The target is a DUF1257 domain-containing protein from a Deltaproteobacteria bacterium.

Target sequence: MSKIVTIQTEFRDGVVLKDTLESLGYRVEEEGENALSARKGRATLLTFRRRSSGTFETLVDIERSHNDTLDEIKQRYAMLKILEETEKAGFSCVKQEVDGERNLKLVVRKWQAA

Starting minibinder sequence: MSKLSKLAKIALKILKGDNGDIVLNVDFKNEEIFGYRIYTDKDGDRWIQRVLVRTVGDDIVAEPEPPKRIN

Here is the predicted structure of the unmutated complex.
């Protein structure tokens, strides 16, 4: 029997959320624009459902998920959103490093026609 | 927009300049970004420009430092 916990998140961008999950090795199934499920192997580990506020809530199978699974997803999502902001500001990322203590180093360079 | 992407946007605005790459050190645990840019002025002198951008409650606080010469 799975044990499911509902957790509120700050995720609003479903496209970035899908990209986040896929980059972490999940197979993602979308149900319209308002729901995603994330699977590894045969198991659905997380389900995301958009609330009326526009943020997703997640249903987590806590018997099959690591304690830090959602934290890992949150960090990757934030990284992708930061990269999006750097591109909007006219920068390209020339280096990125993630250390094992949850820090991200980005080196960005103002984009210039070669 | 996540809080950290808002911090990054602010750091980039503060550090934007003619030359020099921008380094952003993102601390996910403390929800803060330490950014810096090293650049060379017209006389050939090297400078470092730093900023700390962090979350305080629901607010975002930016603490820029004046550029410092590093030769």
């Amino acid at each position: 029997m799975s044990k499911i916990v509902t957790i509120q998140t700050e995720f609003r961008d479903g496209v970035v959320l899908k990209d986040t999950l896929e980059s972490l090795g999940y197979r993602v199934e979308e149900e319209g624009e308002n729901a995603l499920s994330a699977r590894k192997g045969r198991a659905t580990l997380l389900t995301f459902r958009r609330r009326s506020s526009g943020t997703f809530e997640t249903l987590v199978d806590i018997e099959r998920s690591h304690n830090d699974t959602l934290d890992e997803i949150k960090q990757r999502y934030a990284m992708l959103k930061i990269l999006e902001e750097t591109e909007k500001a006219g920068f390209s990322c020339v280096k990125q490093e993630v250390d094992g203590e949850r820090n991200l180093k980005l080196v960005v360079r103002k984009w210039q026609a070669a | 927009m996540s809080k950290l992407s808002k911090l990054a946007k602010i750091a980039l605005k503060i550090l934007k300049g003619d030359n020099g790459d921008i380094v952003l050190n993102v601390d996910f645990k403390n929800e803060e970004i330490f950014g810096y840019r090293i650049y060379t002025d017209k006389d050939g002198d090297r400078w470092i420009q730093r900023v700390l951008v962090r979350t305080v409650g629901d607010d975002i606080v930016a603490e820029p430092e004046p550029p410092k010469r590093i030769n």

All structures and binding effects described here are computed predictions, not laboratory measurements.

## Step 1: S2D and K16R

The binder loop mutations S2D and K16R make predicted binding stronger than that of the starting design. Asp2 rests against target Lys81, which Ser2 only grazes. Lys16 sits near the target's like-charged Lys110, whereas Arg16 hydrogen-bonds to the target backbone at Ala89 and lies against its Phe91. Reduced repulsion and added contact may both help. This variant becomes the reference, the design on which further mutations are made and judged.

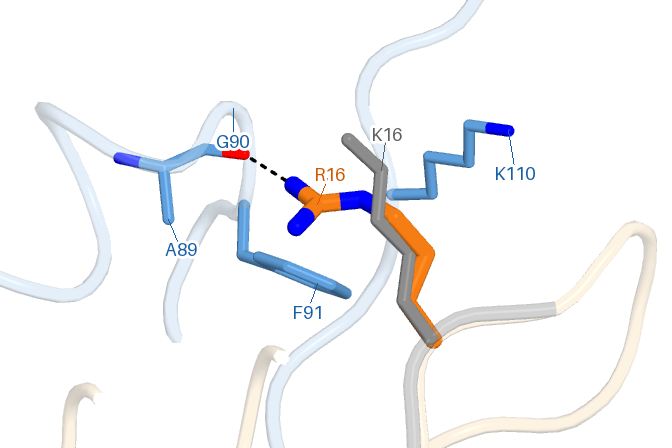
K16R, with the old side chain in gray, the new one in orange, and target Ala89, Phe91 and Lys110 in blue. Dashes in these pictures mark polar contacts in a single prediction; a bond that most other predictions lack is treated as absent in the text.

## Step 2: S5P, L12A and L24G

With S5P and L12A in the binder's first helix and L24G in its first strand, predicted binding is much weaker. The variant cannot be placed reliably, so only the old contacts offer clues. Alanine probably cannot reach target Thr86 and Phe91 as Leu12 does, and flexible glycine may loosen the backbone pairing with target Leu106. Their effects cannot be separated from that of replacing Ser5, and the reference stays.

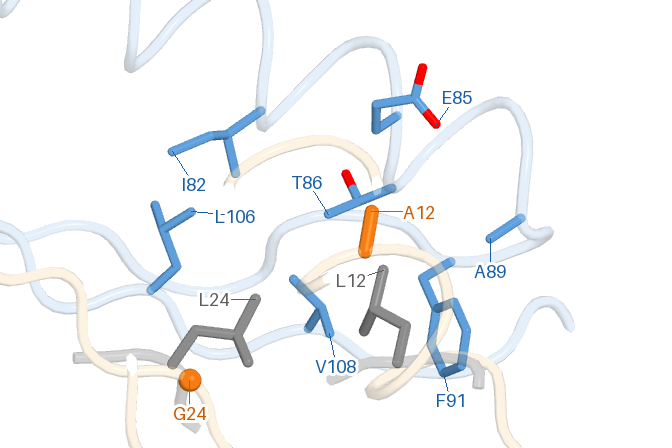
L12A and L24G laid onto the reference pose, near target Thr86, Phe91 and Leu106.

## Step 3: S5K and L24M

S5K and L24M weaken predicted binding and are dropped. Ser5 touches target Lys81 and Ile82, while Lys5 reaches target Glu85 and brings its positive charge close to Lys81. Met24 keeps the backbone hydrogen bond to target Leu106, so repulsion at binder position 5 seems the likelier cause.

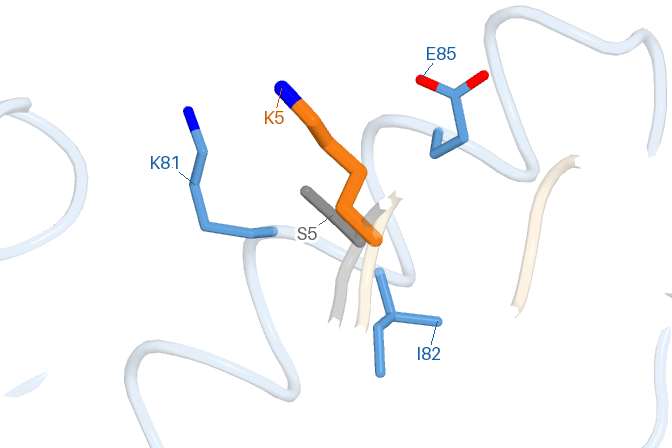
S5K beside target Lys81, Ile82 and Glu85.

## Step 4: D21W and F28Y

The loop mutations D21W and F28Y give much weaker predicted binding. Trp21 still touches target Val107 and Arg109 but cannot form Asp21's salt bridge to that arginine. Tyr28 loses Phe28's contacts with target Asn103 and Leu104 and its backbone hydrogen bond to target Arg102. Binder Arg16 also lets go of target Ala89 and Phe91. Either mutation could be responsible, and neither is kept.

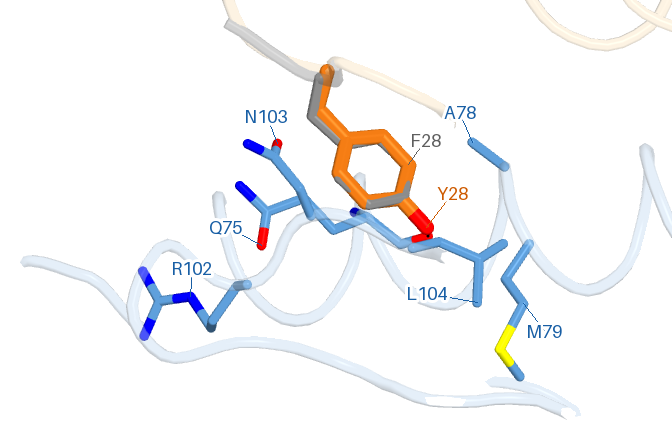
F28Y among target Gln75, Ala78, Arg102, Asn103 and Leu104.

## Step 5: L12R and D27K

After L12R in the helix and D27K in the first strand, predicted binding is far weaker, so the reference stands. Arg12 leaves Leu12's place against target Thr86 and Phe91 to form a salt bridge with target Glu85, while Lys27 leans on target Asn103. The binder shifts, and its Ser5 and Ala8 lose target Ile82. The new salt bridge appears to be a poor trade for hydrophobic packing along the helix.

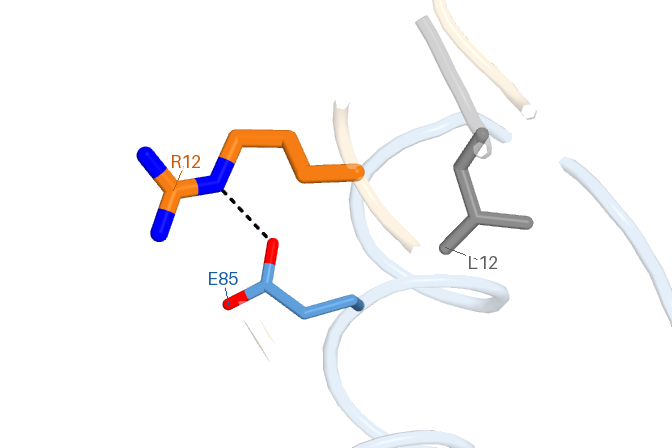
L12R and target Glu85, with the old binder laid onto the new pose.

## Step 6: S5M and V26K

Combining S5M with V26K makes predicted binding much weaker, and both are discarded. No dependable model of the complex emerges. In the reference, Val26 on the binder's first strand nestles against target Ile82 and Leu104. A charge between these nonpolar side chains would probably be costly, although Met5 may contribute too.

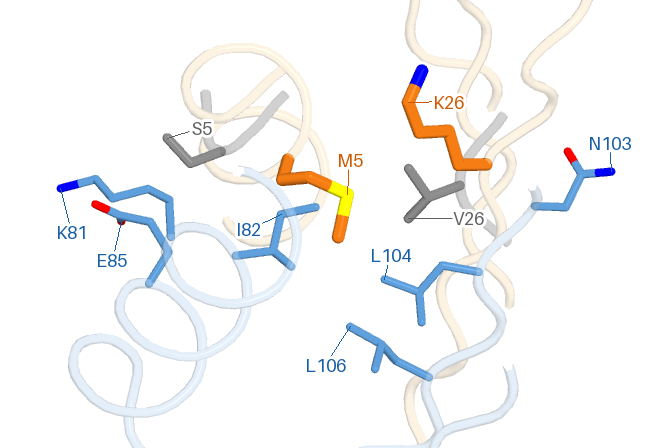
V26K and S5M laid onto the reference pose, near target Lys81, Ile82 and Leu104.

## Step 7: D2F and R50S

D2F and R50S strengthen predicted binding. Where Asp2 touches target Lys81, Phe2 lies against target Glu10, Phe11, Lys74 and Tyr77, whose rings and side-chain carbons suit an aromatic partner. Binder Met1 also gains contact with target Lys74 and Gln75. Position 50, in the binder's third strand, has no lasting target contact before or after. Phe2 is thus the more visible explanation, though it is not tested alone, and both mutations enter the reference.

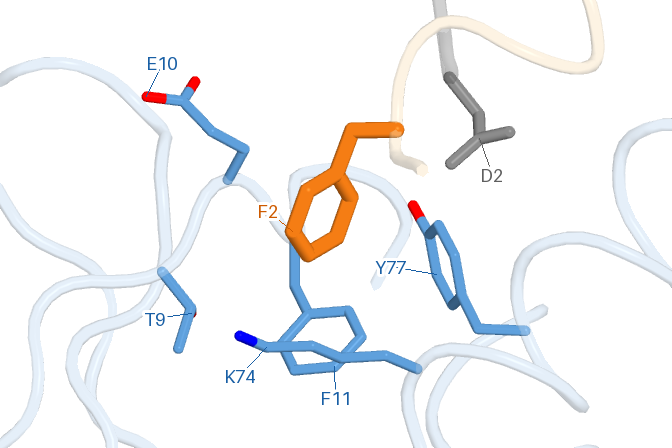
D2F with target Glu10, Phe11, Lys74 and Tyr77, the old binder laid onto the new pose.

## Step 8: F2A, D21S and K29R

The loop mutations F2A, D21S and K29R leave predicted binding weaker and are not retained. Of Phe2's partners, Ala2 keeps only target Glu10. Ser21 offers target Arg109 a hydrogen bond in place of a salt bridge. Arg29, unlike Lys29, settles against the target's positively charged Arg102. Lost packing, lost charge pairing and added repulsion could each play a part.

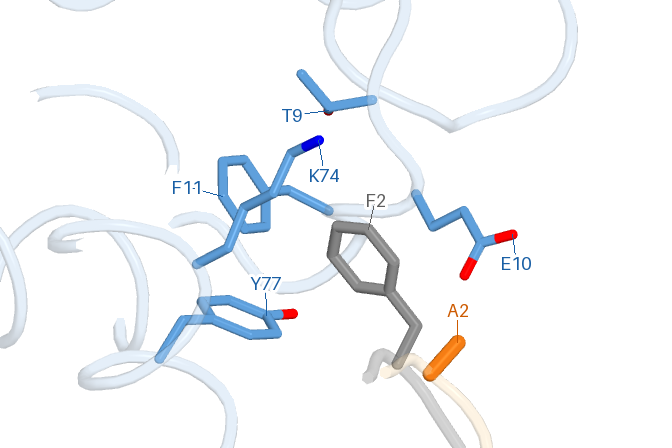
F2A facing target Glu10, Phe11, Lys74 and Tyr77.

## Step 9: M1D and D27S

With M1D and D27S, predicted binding is essentially unchanged, and the reference is kept. Asp1 gives up Met1's contacts with target Lys74 and Gln75, while Ser27, like Asp27, only brushes target Arg102 and Asn103. Binder Phe2 trades target Phe11 and Lys74 for Lys81. The binder's N-terminus seems able to rearrange at little cost.

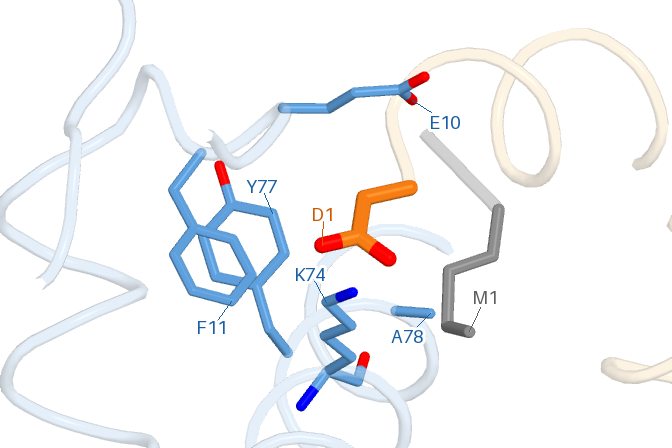
M1D near target Phe11, Lys74 and Tyr77, with the old binder laid onto the new pose.

## Step 10: M1F and F2Q

M1F and F2Q move the aromatic ring one place along the binder, and predicted binding is weaker. Phe1 keeps Met1's partners and adds target Ala78, but Gln2 touches only target Glu10. A ring at position 1 apparently cannot stand in for one at position 2, so the reference retains Met1 and Phe2.

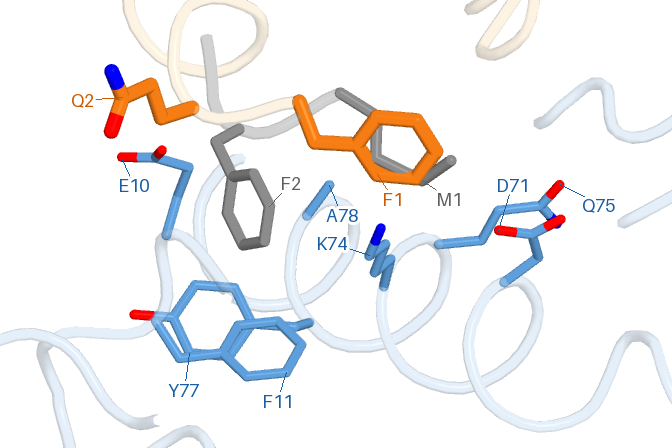
F2Q and M1F with target Glu10, Phe11, Lys74, Gln75, Tyr77 and Ala78.

## Step 11: Y36E and T55K

Y36E and T55K, in the binder's second and third strands, weaken predicted binding and are set aside. Neither position touches the target consistently, before or after. Binder Met1 loses target Gln75 and binder Phe2 loses target Lys74, but those losses are tolerated in step 9. The contacts do not explain this result, which might reflect an effect on the binder's own fold.

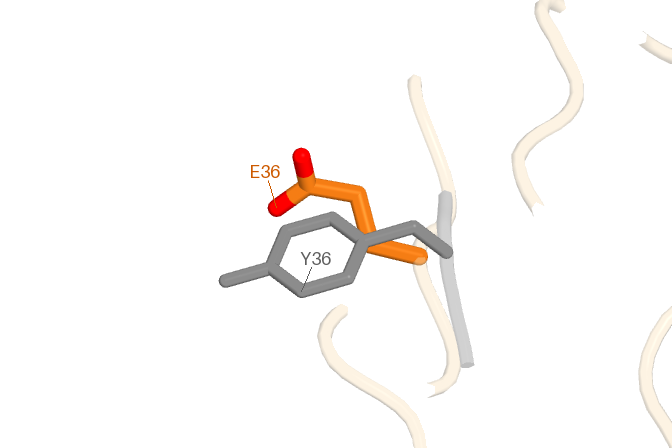
Y36E, with no target residue near enough to be drawn.

## Step 12: A8V, I22A and R46K

When A8V, I22A and R46K are combined, predicted binding becomes much weaker, and none is kept. Val8 touches target Ile82 just as Ala8 does, and binder position 46 stays out of steady contact. In the first strand, Ala22 preserves the backbone hydrogen bond to target Val108 but loses Ile22's packing against target Phe91 and Val108. This suggests that strand pairing here also needs a sizeable hydrophobic side chain.

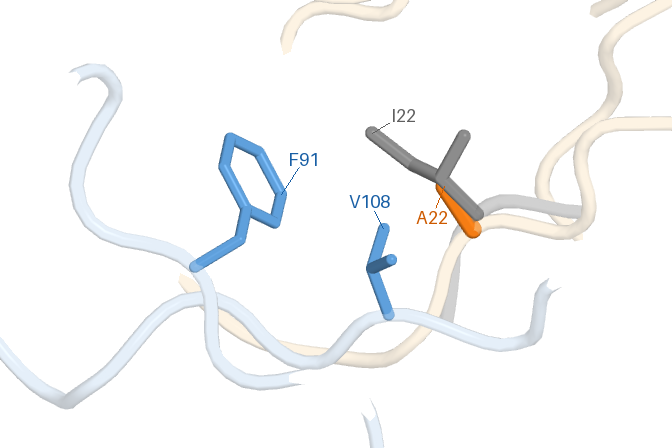
I22A beside target Phe91 and Val108.

## Step 13: M1E and F28T

M1E and F28T leave predicted binding about the same, so the reference does not change. Glu1 sits near the like-charged target Glu85. Thr28 loses target Gln75, Ala78 and Asn103 but still touches target Arg102 and Leu104, keeping the backbone pairing with Arg102 and adding a side-chain hydrogen bond to that backbone. Binder Phe2 shifts toward target Ala78 and Lys81, and binder Ser5 bonds to the backbone of that lysine. These new interactions may offset the missing ring.

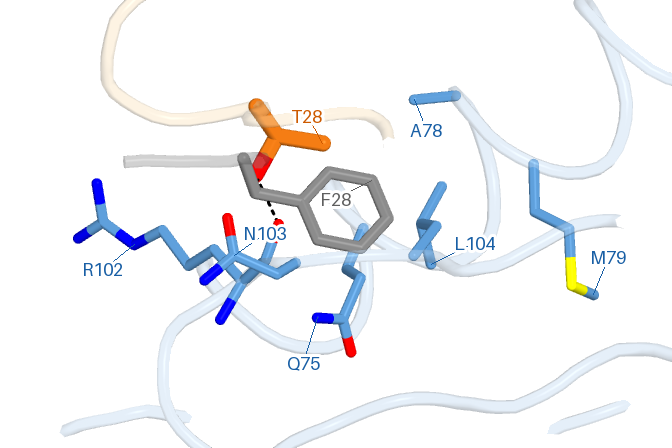
F28T among target Gln75, Ala78, Arg102 and Leu104.

## Step 14: I22E and F28N

For I22E with F28N, predicted binding is far weaker, and the pair is dropped. The binder's placement is too uncertain to assign new contacts. Glu22 would put a charge where Ile22 meets the nonpolar target residues Phe91 and Val108, a likely penalty in line with step 12. Replacing Phe28 with a small polar residue may add to it.

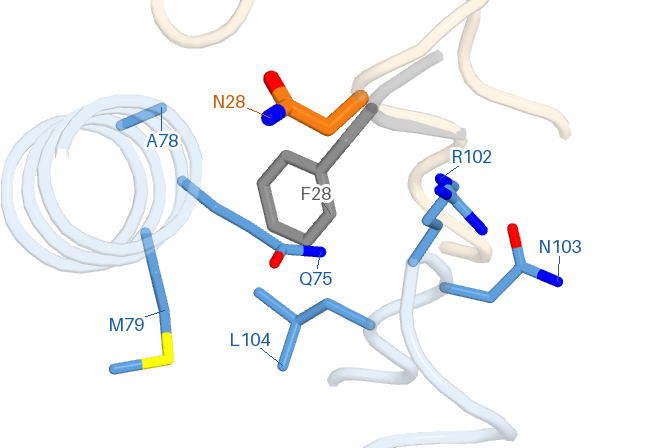
F28N with target Gln75, Ala78, Arg102 and Leu104.

## Step 15: S5P, E32Q and Q49L

Together, S5P, E32Q and Q49L make predicted binding stronger, and all three join the reference. Pro5 keeps Ser5's contact with target Lys81 but not with Ile82, and binder Gly17 gains a backbone hydrogen bond to target Lys110. Binder strand positions 32 and 49 have no persistent target contact in either design.

The contacts do not single out a cause. Proline may steady the start of the helix, or the strand mutations may help the fold. In hindsight, L12A and L24G are the likelier sources of the loss in step 2, which also includes S5P.

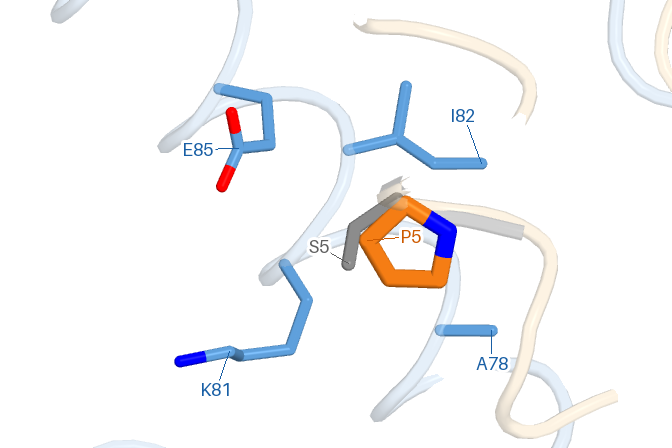
S5P near target Ala78, Lys81, Ile82 and Glu85.

## Step 16: D27N and F28L

D27N and F28L result in weaker predicted binding and are not adopted. Asn27 stays at the fringe of the interface, like Asp27. Leu28 keeps target Gln75 and Arg102 but loses Ala78, Asn103 and Leu104, and binder Phe2 slips off target Lys74 and Tyr77. Unlike Thr28, leucine neither holds target Leu104 nor adds a hydrogen bond, which may explain why this variant fares worse.

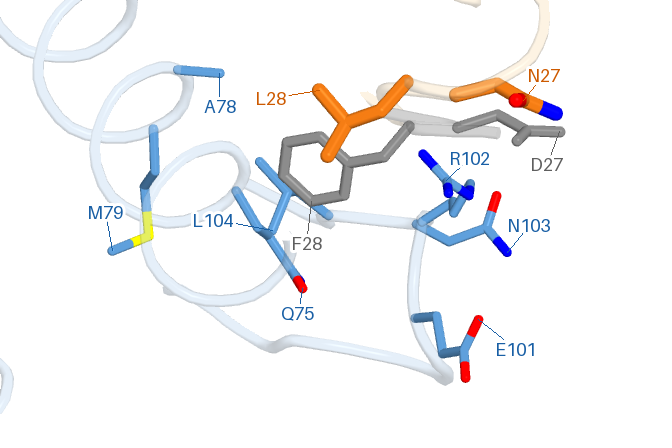
F28L and D27N with target Gln75, Ala78, Arg102, Asn103 and Leu104.

## The resulting design

The best design is the reference from step 15, whose predicted binding is much stronger than the start's and whose interface is modelled with confidence. Relative to the start, it carries S2F, S5P, K16R, E32Q, Q49L and R50S.

Final sequence: MFKLPKLAKIALKILRGDNGDIVLNVDFKNEQIFGYRIYTDKDGDRWILSVLVRTVGDDIVAEPEPPKRIN

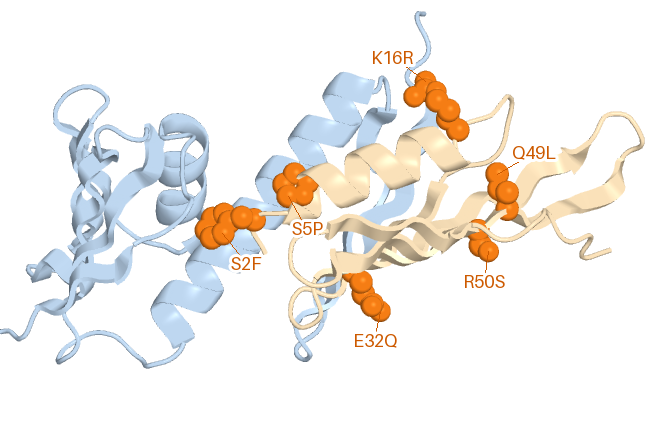
The final complex, with the target in pale blue, the binder in pale orange and side chains that differ from the start as orange spheres.

## What this target wants

Because the mutations come in groups, each positional preference is an inference. The predictions favor a binder strand whose backbone at positions 22, 24 and 26 pairs with target Val108, Leu106 and Leu104. Hydrophobic side chains support this pairing, with binder Leu12 and Ile22 against target Phe91, and binder Ala8 and Val26 against target Ile82.

Around this core, they favor an aromatic residue at binder position 2 near target Tyr77, arginine at 16 reaching the backbone of target Ala89, and an acidic residue at 21 opposite target Arg109. Phenylalanine suits binder position 28, though threonine appears tolerated, and proline fits at 5. Position 1 seems permissive.

The predictions disfavor shrinking binder residues 12 and 22, placing charges at 12, 22 or 26, removing the ring at 2, and putting lysine at 5 beside target Lys81.